Researcher: The target is a DUF6933 domain-containing protein from Belliella, with this sequence: MKNINAILSIYSSKKLTPLLGKNFHKTTPKVVAEKINPLYCWFGDIYYLDRKKYLIFCNAKTRVIFMIGPYQVDNKIHFMNIFHDQLKKHLSKFFADPENYFEKVEDIGYLEKPDKGATAFLNRVKEDLNYSKAYRKSEGNQMKLPEDFEIMFERYPISIKGKFFSQKIDS

The starting minibinder is: SSPRSEPNSADLAIISLKMRKALAAGSDGVDDLVRIYEQSLEDVRQAGDEAAYRKHRADLEAFLRRLRAARQ

Computed backbone of the complex, before any changes:
Amino acid sequence: MKNINAILSIYSSKKLTPLLGKNFHKTTPKVVAEKINPLYCWFGDIYYLDRKKYLIFCNAKTRVIFMIGPYQVDNKIHFMNIFHDQLKKHLSKFFADPENYFEKVEDIGYLEKPDKGATAFLNRVKEDLNYSKAYRKSEGNQMKLPEDFEIMFERYPISIKGKFFSQKIDS
Amino acid sequence: SSPRSEPNSADLAIISLKMRKALAAGSDGVDDLVRIYEQSLEDVRQAGDEAAYRKHRADLEAFLRRLRAARQ
């Protein structure tokens, strides 16, 4: 079987584009999702809490999720550097060999076409975050991001064809 | 930030919501969710919060009674 290129890519949705920085599209080539390895493709959304922005990314192949924030655009730092550093913090929770993941990266890119499945999944994650916020408030607690997301969502159920799987890798 | 027990309880609340929705829909996925709930419940026990563990275990047992009743 032919290897598909490992181009670390994010979807540059209308919602995310203003947050990626004004030079992002000049310095990051456009790629076509069908021609690259989906394990290296990420789709993002914005969650708002207490007037702060948090970016939630899910993997196109595995649906593992992680959060970046609180986030403000910084035009002096290429967004893919921010993304790489944040993703690195989370890979060991979701992949058995996180160093191999980055070693395989050949290039960076951005995607222009949405993925309806990723969009629907991220909407459910945001709904579940709202539910968790309400639950914590009813217990006299305040949700704190991103730290609570990392713990709270370790075993977040991922639905595939009516079956549910845990995000956390038990070793 | 609170101890790991409090965030794990919030995780169980999300899983419980999904279990209730799956039960209402008649989905076989409810069994997968129960297994994930049990895994998260063990996380609470290992965090050392015995009161939270007993509360969440009782909630699971109440849900399982409803599930059995729906399947008879």

Modeller: All structures and binding effects here are computed predictions, not laboratory measurements.

Researcher: Do the binder edits Lys18Glu and Ile36Val undermine what the starting design does well?

Modeller: Yes, predicted binding is far worse, with no reliable pose. Lys18 in helix 1 pairs with target Asp128, which glutamate could repel. Ile36 in helix 2 rests against target Arg155, Pro157 and Phe164 through Ser166, a space valine may underfill. Either edit could be responsible.

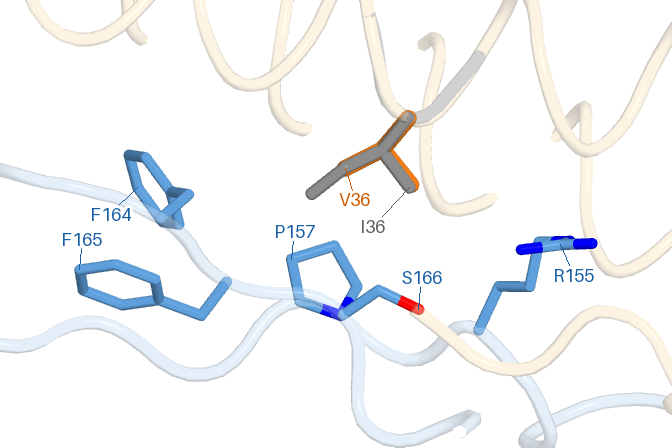
Ile36Val is overlaid on the earlier pose, old side chain gray and new orange, with target residues including Arg155, Pro157 and Phe164 in blue. These views use one predicted model apiece and draw its polar contacts as dashes; the text follows the consensus of the predictions, so the two can differ.

Researcher: Is binding worse or better with Asp32Phe and Asp43Tyr?

Modeller: Much worse in the prediction, which cannot place the binder confidently. In helix 2, Asp32 hydrogen-bonds to the backbone of target Phe164, and Asp43 forms a salt bridge with target Arg155. Losing either carboxylate, or accommodating the rings, may be costly.

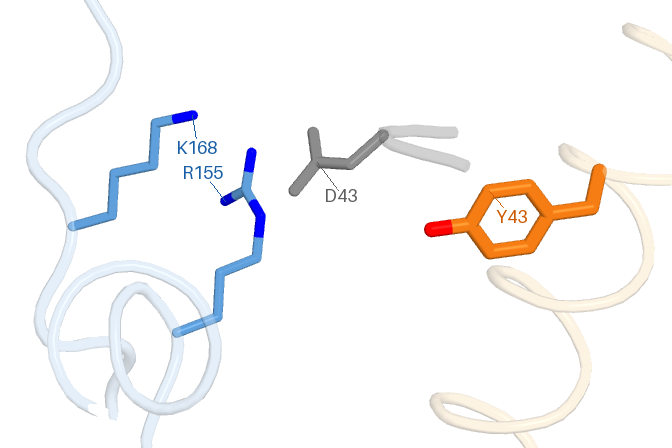
Asp43Tyr is overlaid on the earlier pose beside target Arg155 and Lys168.

Researcher: If built, would a mutant with Ile14Met and Ile36Glu beat the incumbent?

Modeller: Probably not; it is predicted to fall far short, without a dependable pose. Ile14 in helix 1 meets target Asp128 and Phe153, where flexible methionine may fit less well. Glutamate at 36 would bring charge against the target's nonpolar Pro157 and Phe164.

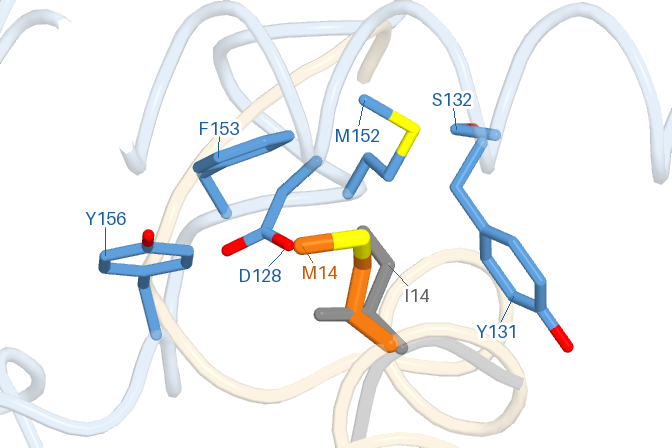
Ile14Met is overlaid on the earlier pose near target Asp128, Met152 and Phe153.

Researcher: Do Ala13Trp, Leu33Ile and His56Tyr undermine the incumbent?

Modeller: Yes, modelled binding weakens and the pose changes. Ala13 lies against target Tyr135, whereas tryptophan sits by target Leu8, Val105 and Ile108 and hydrogen-bonds to His84. Binder position 33 loses target Pro157 and Phe164, while 56 in helix 3 stays marginal. No single edit can be blamed.

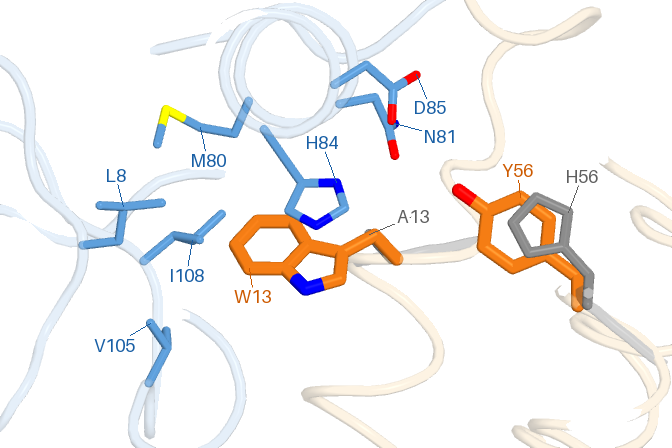
Ala13Trp and His56Tyr appear with target Leu8, His84 and Asp85, with the old binder overlaid on the new pose.

Researcher: Is binding worse or better with Ile14Gln, Gly29Leu and Leu33Tyr?

Modeller: Far worse, as computed, and no trustworthy pose emerges. Glutamine makes binder position 14 polar beside target Phe153. Gly29 skims target Gly162 and Phe164, and Leu33 also meets that ring, so larger replacements might crowd it.

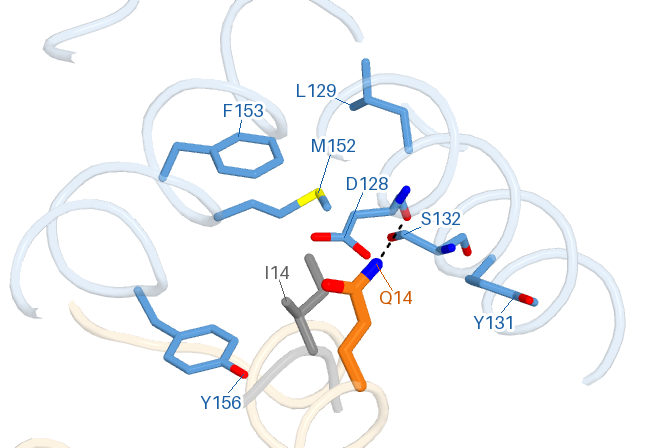
Ile14Gln is shown among target Asp128, Tyr131 and Phe153.

Researcher: Would a mutant carrying Ser1Thr, Leu17Met and Ile36Phe outdo the incumbent?

Modeller: Probably not; expected binding is much poorer, and its placement is uncertain. Binder Ser1 has no stable contact, and Leu17 leans on target Tyr131. Phenylalanine may overfill the space around position 36, though that edit is not isolated.

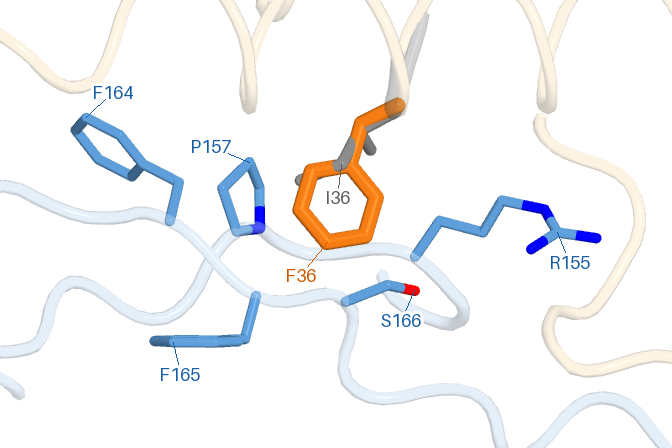
Ile36Phe is overlaid on the earlier pose against target Arg155, Pro157 and Phe164.

Researcher: Does Arg4Ala undercut the incumbent?

Modeller: Yes, predicted binding is worse, so the starting design stays. This helix 1 position only grazes the target, at Ile151 before and Asn141 after. However, binder Glu6 loses its salt bridge to target Arg136 and its contact with Asn141, suggesting an indirect cost.

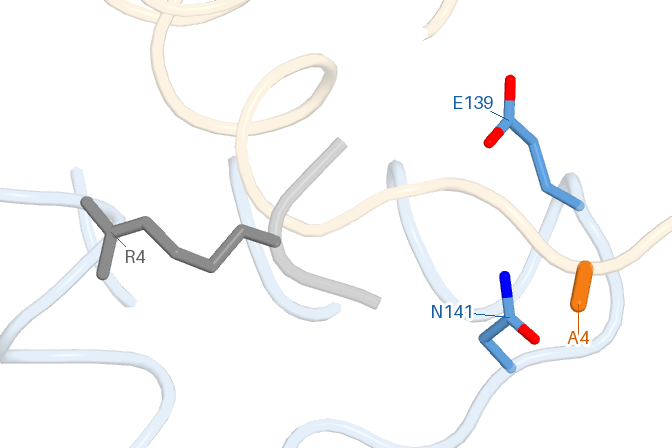
Arg4Ala appears near target Glu139 and Asn141, with the old binder overlaid on the new pose.

Researcher: Is binding worse or better with Glu6His, Leu17Arg and Gln39Arg?

Modeller: Far better by prediction, making this the incumbent. Arg17 keeps target Tyr131 and adds salt bridges to the acidic Glu127 and Asp128. Binder position 39 trades its hydrogen bond with target Arg155 for packing against Ile169. Position 6 gives up its bridge to target Arg136, which binder Asp11 takes over. Better charge pairing may help, but the edits share the credit.

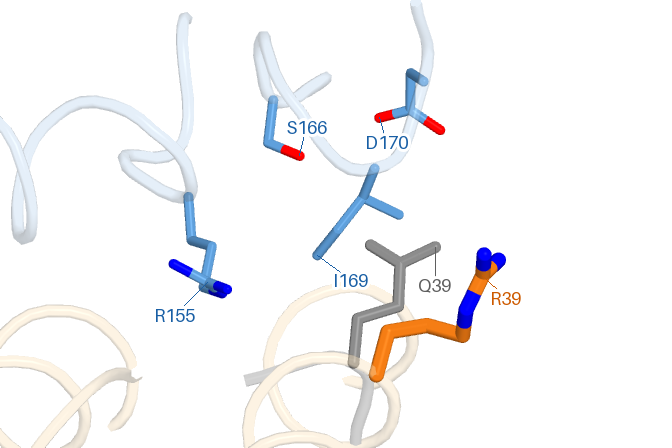
Gln39Arg is shown with target Arg155, Ile169 and Asp170.

Researcher: Assuming an Asp11Leu mutant were built, would it beat this incumbent?

Modeller: Most likely, yes; modelled binding improves, and the edit is kept. This helix 1 position surrenders the bridge to target Arg136 but retains Met152 and gains Arg155 and Tyr156. Covering their nonpolar portions with leucine seems worth more than the charge pair.

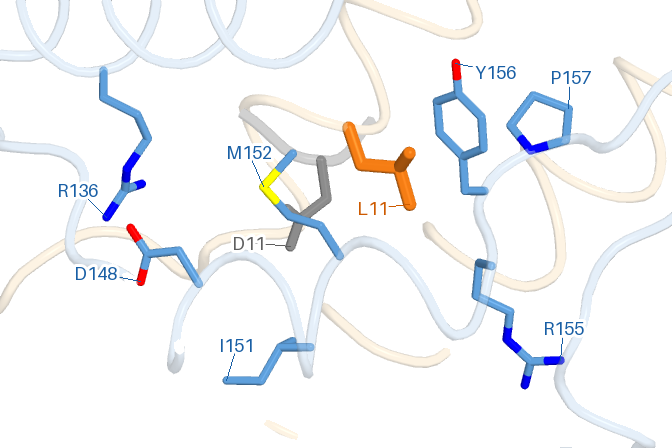
Asp11Leu is shown among target Arg136, Met152, Arg155 and Tyr156.

Researcher: Do His6Lys and Asn8Leu undermine that gain?

Modeller: No, they are predicted to build on it, and both carry forward. Position 6 exchanges a backbone hydrogen bond with target Arg136 for contact with Asn141. Leu8 settles against target Ile151, which asparagine only brushes, and binder Arg4 now pairs with target Glu154. Added hydrophobic contact plausibly contributes, though the edits' effects cannot be separated.

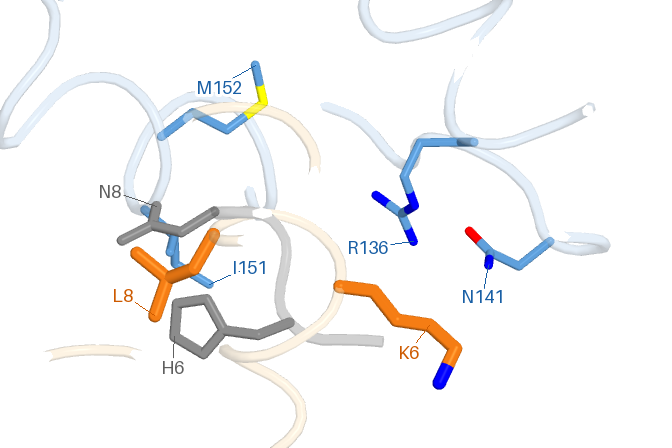
His6Lys and Asn8Leu are shown with target Arg136, Asn141 and Ile151.

Researcher: Is binding worse or better with Ala13Met?

Modeller: Neither; computed binding is about unchanged, so alanine stays. Methionine keeps target Tyr135 and reaches Tyr131, but the extra contact brings no evident benefit.

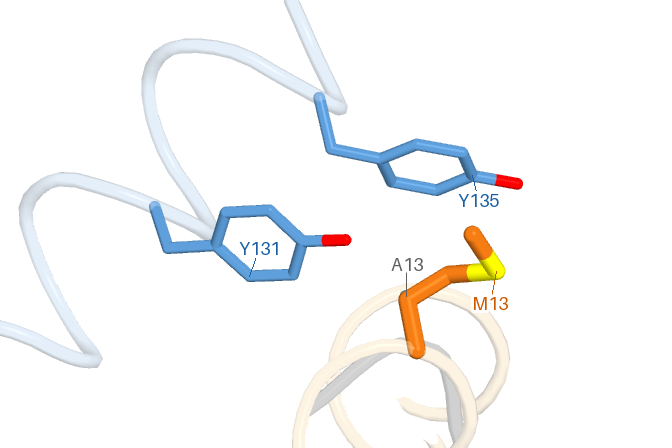
Ala13Met is shown beside target Tyr131 and Tyr135.

Researcher: Would an Arg39Phe mutant beat the incumbent?

Modeller: Probably not; they are predicted to be about even, and arginine remains. In the incumbent, Arg39 lies along target Arg155 and pairs with Asp170. Phenylalanine keeps the former and adds target Ile169, so nonpolar packing may offset the lost salt bridge.

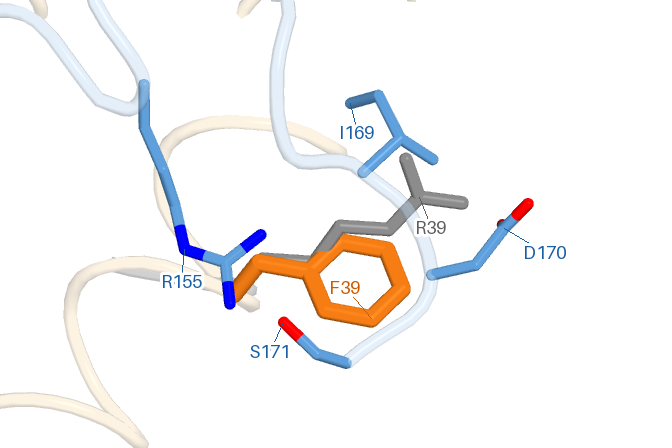
Arg39Phe is shown near target Arg155, Ile169 and Asp170.

Researcher: Does Gly29Ala undermine the incumbent?

Modeller: No, it keeps pace in the prediction, though it is not adopted. The added methyl turns a glancing touch on target Phe164 into packing, so helix 2 apparently has room for a small side chain here.

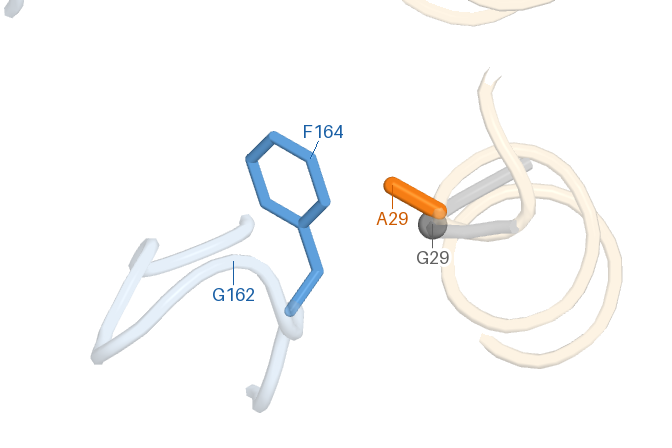
Gly29Ala is shown beside target Gly162 and Phe164.

Researcher: Is binding worse or better with Arg4Asn?

Modeller: Neither, as modelled, so Arg4 stays. Asparagine holds on to target Ile151 but loses the bridge to Glu154. A new bridge between binder Arg35 and target Asp170 may compensate.

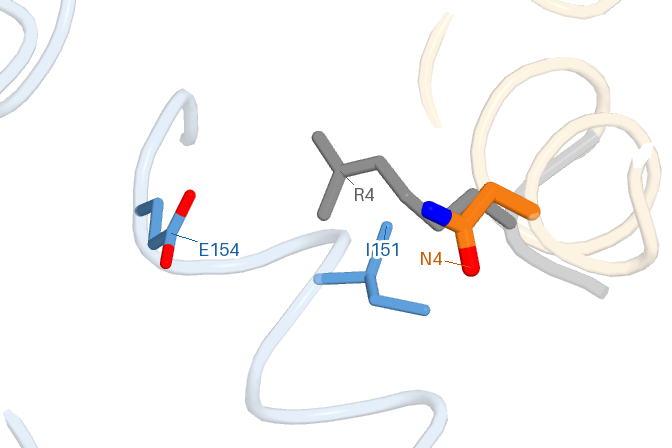
Arg4Asn is shown with target Ile151 and Glu154.

Researcher: If built, would an Arg17Tyr mutant bind better than the incumbent?

Modeller: Probably not; expected binding is similar, and arginine is retained. Tyrosine scarcely reaches target Tyr131, which Arg17 rests against. The arginine's earlier salt bridges are absent in this incumbent, perhaps leaving little to lose.

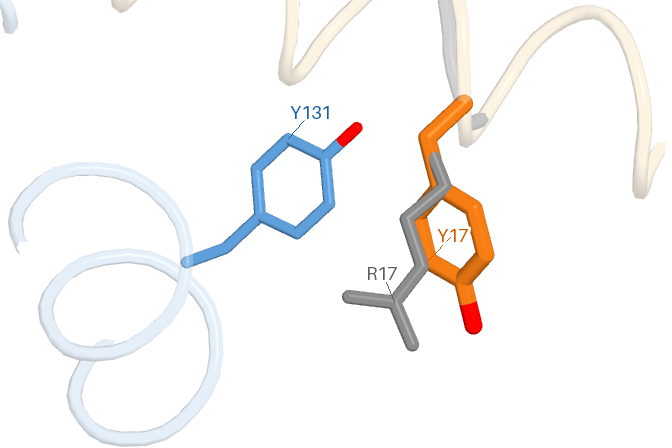
Arg17Tyr is shown beside target Tyr131.

Researcher: Do Arg4Gln, Pro7Glu and Arg35Gln undermine the incumbent?

Modeller: Yes, predicted binding drops sharply. Pro7 in helix 1 nestles against target Asp148, Ile151 and Met152; glutamate loses Met152 and puts negative charge beside Asp148. Binder position 4 loses its bridge to target Glu154, and 35 its faint touch on target Phe164. Repulsion is a plausible cause, but it is not isolated.

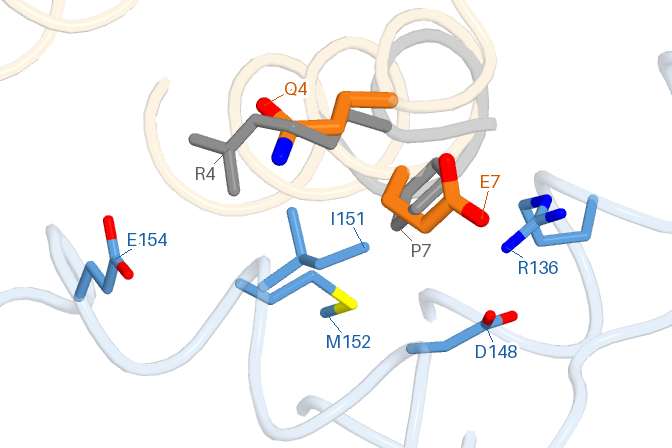
Pro7Glu and Arg4Gln are shown with target Asp148, Ile151, Met152 and Glu154.

Researcher: Which design is best overall?

Modeller: The one carrying Glu6Lys, Asn8Leu, Asp11Leu, Leu17Arg and Gln39Arg relative to the start. It is predicted to bind far better, with a confidently modelled interface.

Its sequence is: SSPRSKPLSALLAIISRKMRKALAAGSDGVDDLVRIYERSLEDVRQAGDEAAYRKHRADLEAFLRRLRAARQ

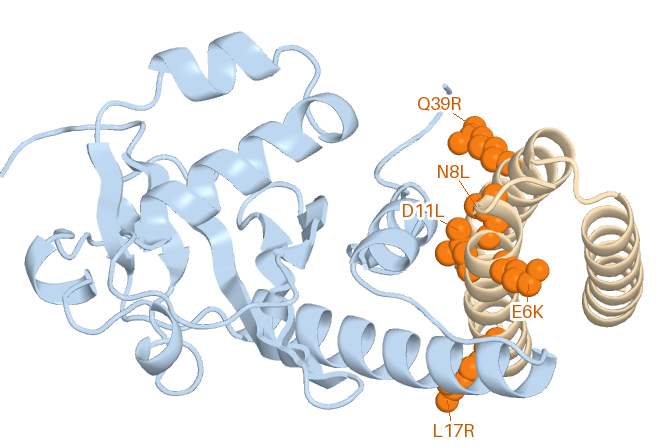
The whole complex shows the target in pale blue and the binder in pale orange, with side chains changed from the start as orange spheres.

Researcher: What does this target want from a binder?

Modeller: The predictions favor nonpolar helix 1 residues against target Ile151 and Met152: binder Pro7, Leu8 and Leu11, with the clearest evidence for Leu11. Further along, the favored design keeps Ile14 against target Asp128 and positive Lys18 paired with it.

On helix 2, it keeps aliphatic Leu33 and Ile36 over target Pro157 and Phe164, flanked by binder Asp32 for a backbone hydrogen bond and Asp43 for pairing with target Arg155. Support for these retained residues comes from contacts and combined edits, so their individual importance is uncertain.

Binder positions 13, 17, 29 and 39 tolerate methionine, tyrosine, alanine and phenylalanine respectively, without predicted gain. Position 4 accepts asparagine in the improved design, while alanine sets the starting design back. The predictions disfavor combinations that put acids at 7, 18 or 36, replace Ile14, reshape Leu33 or Ile36, or swap Asp32 and Asp43 for aromatic rings.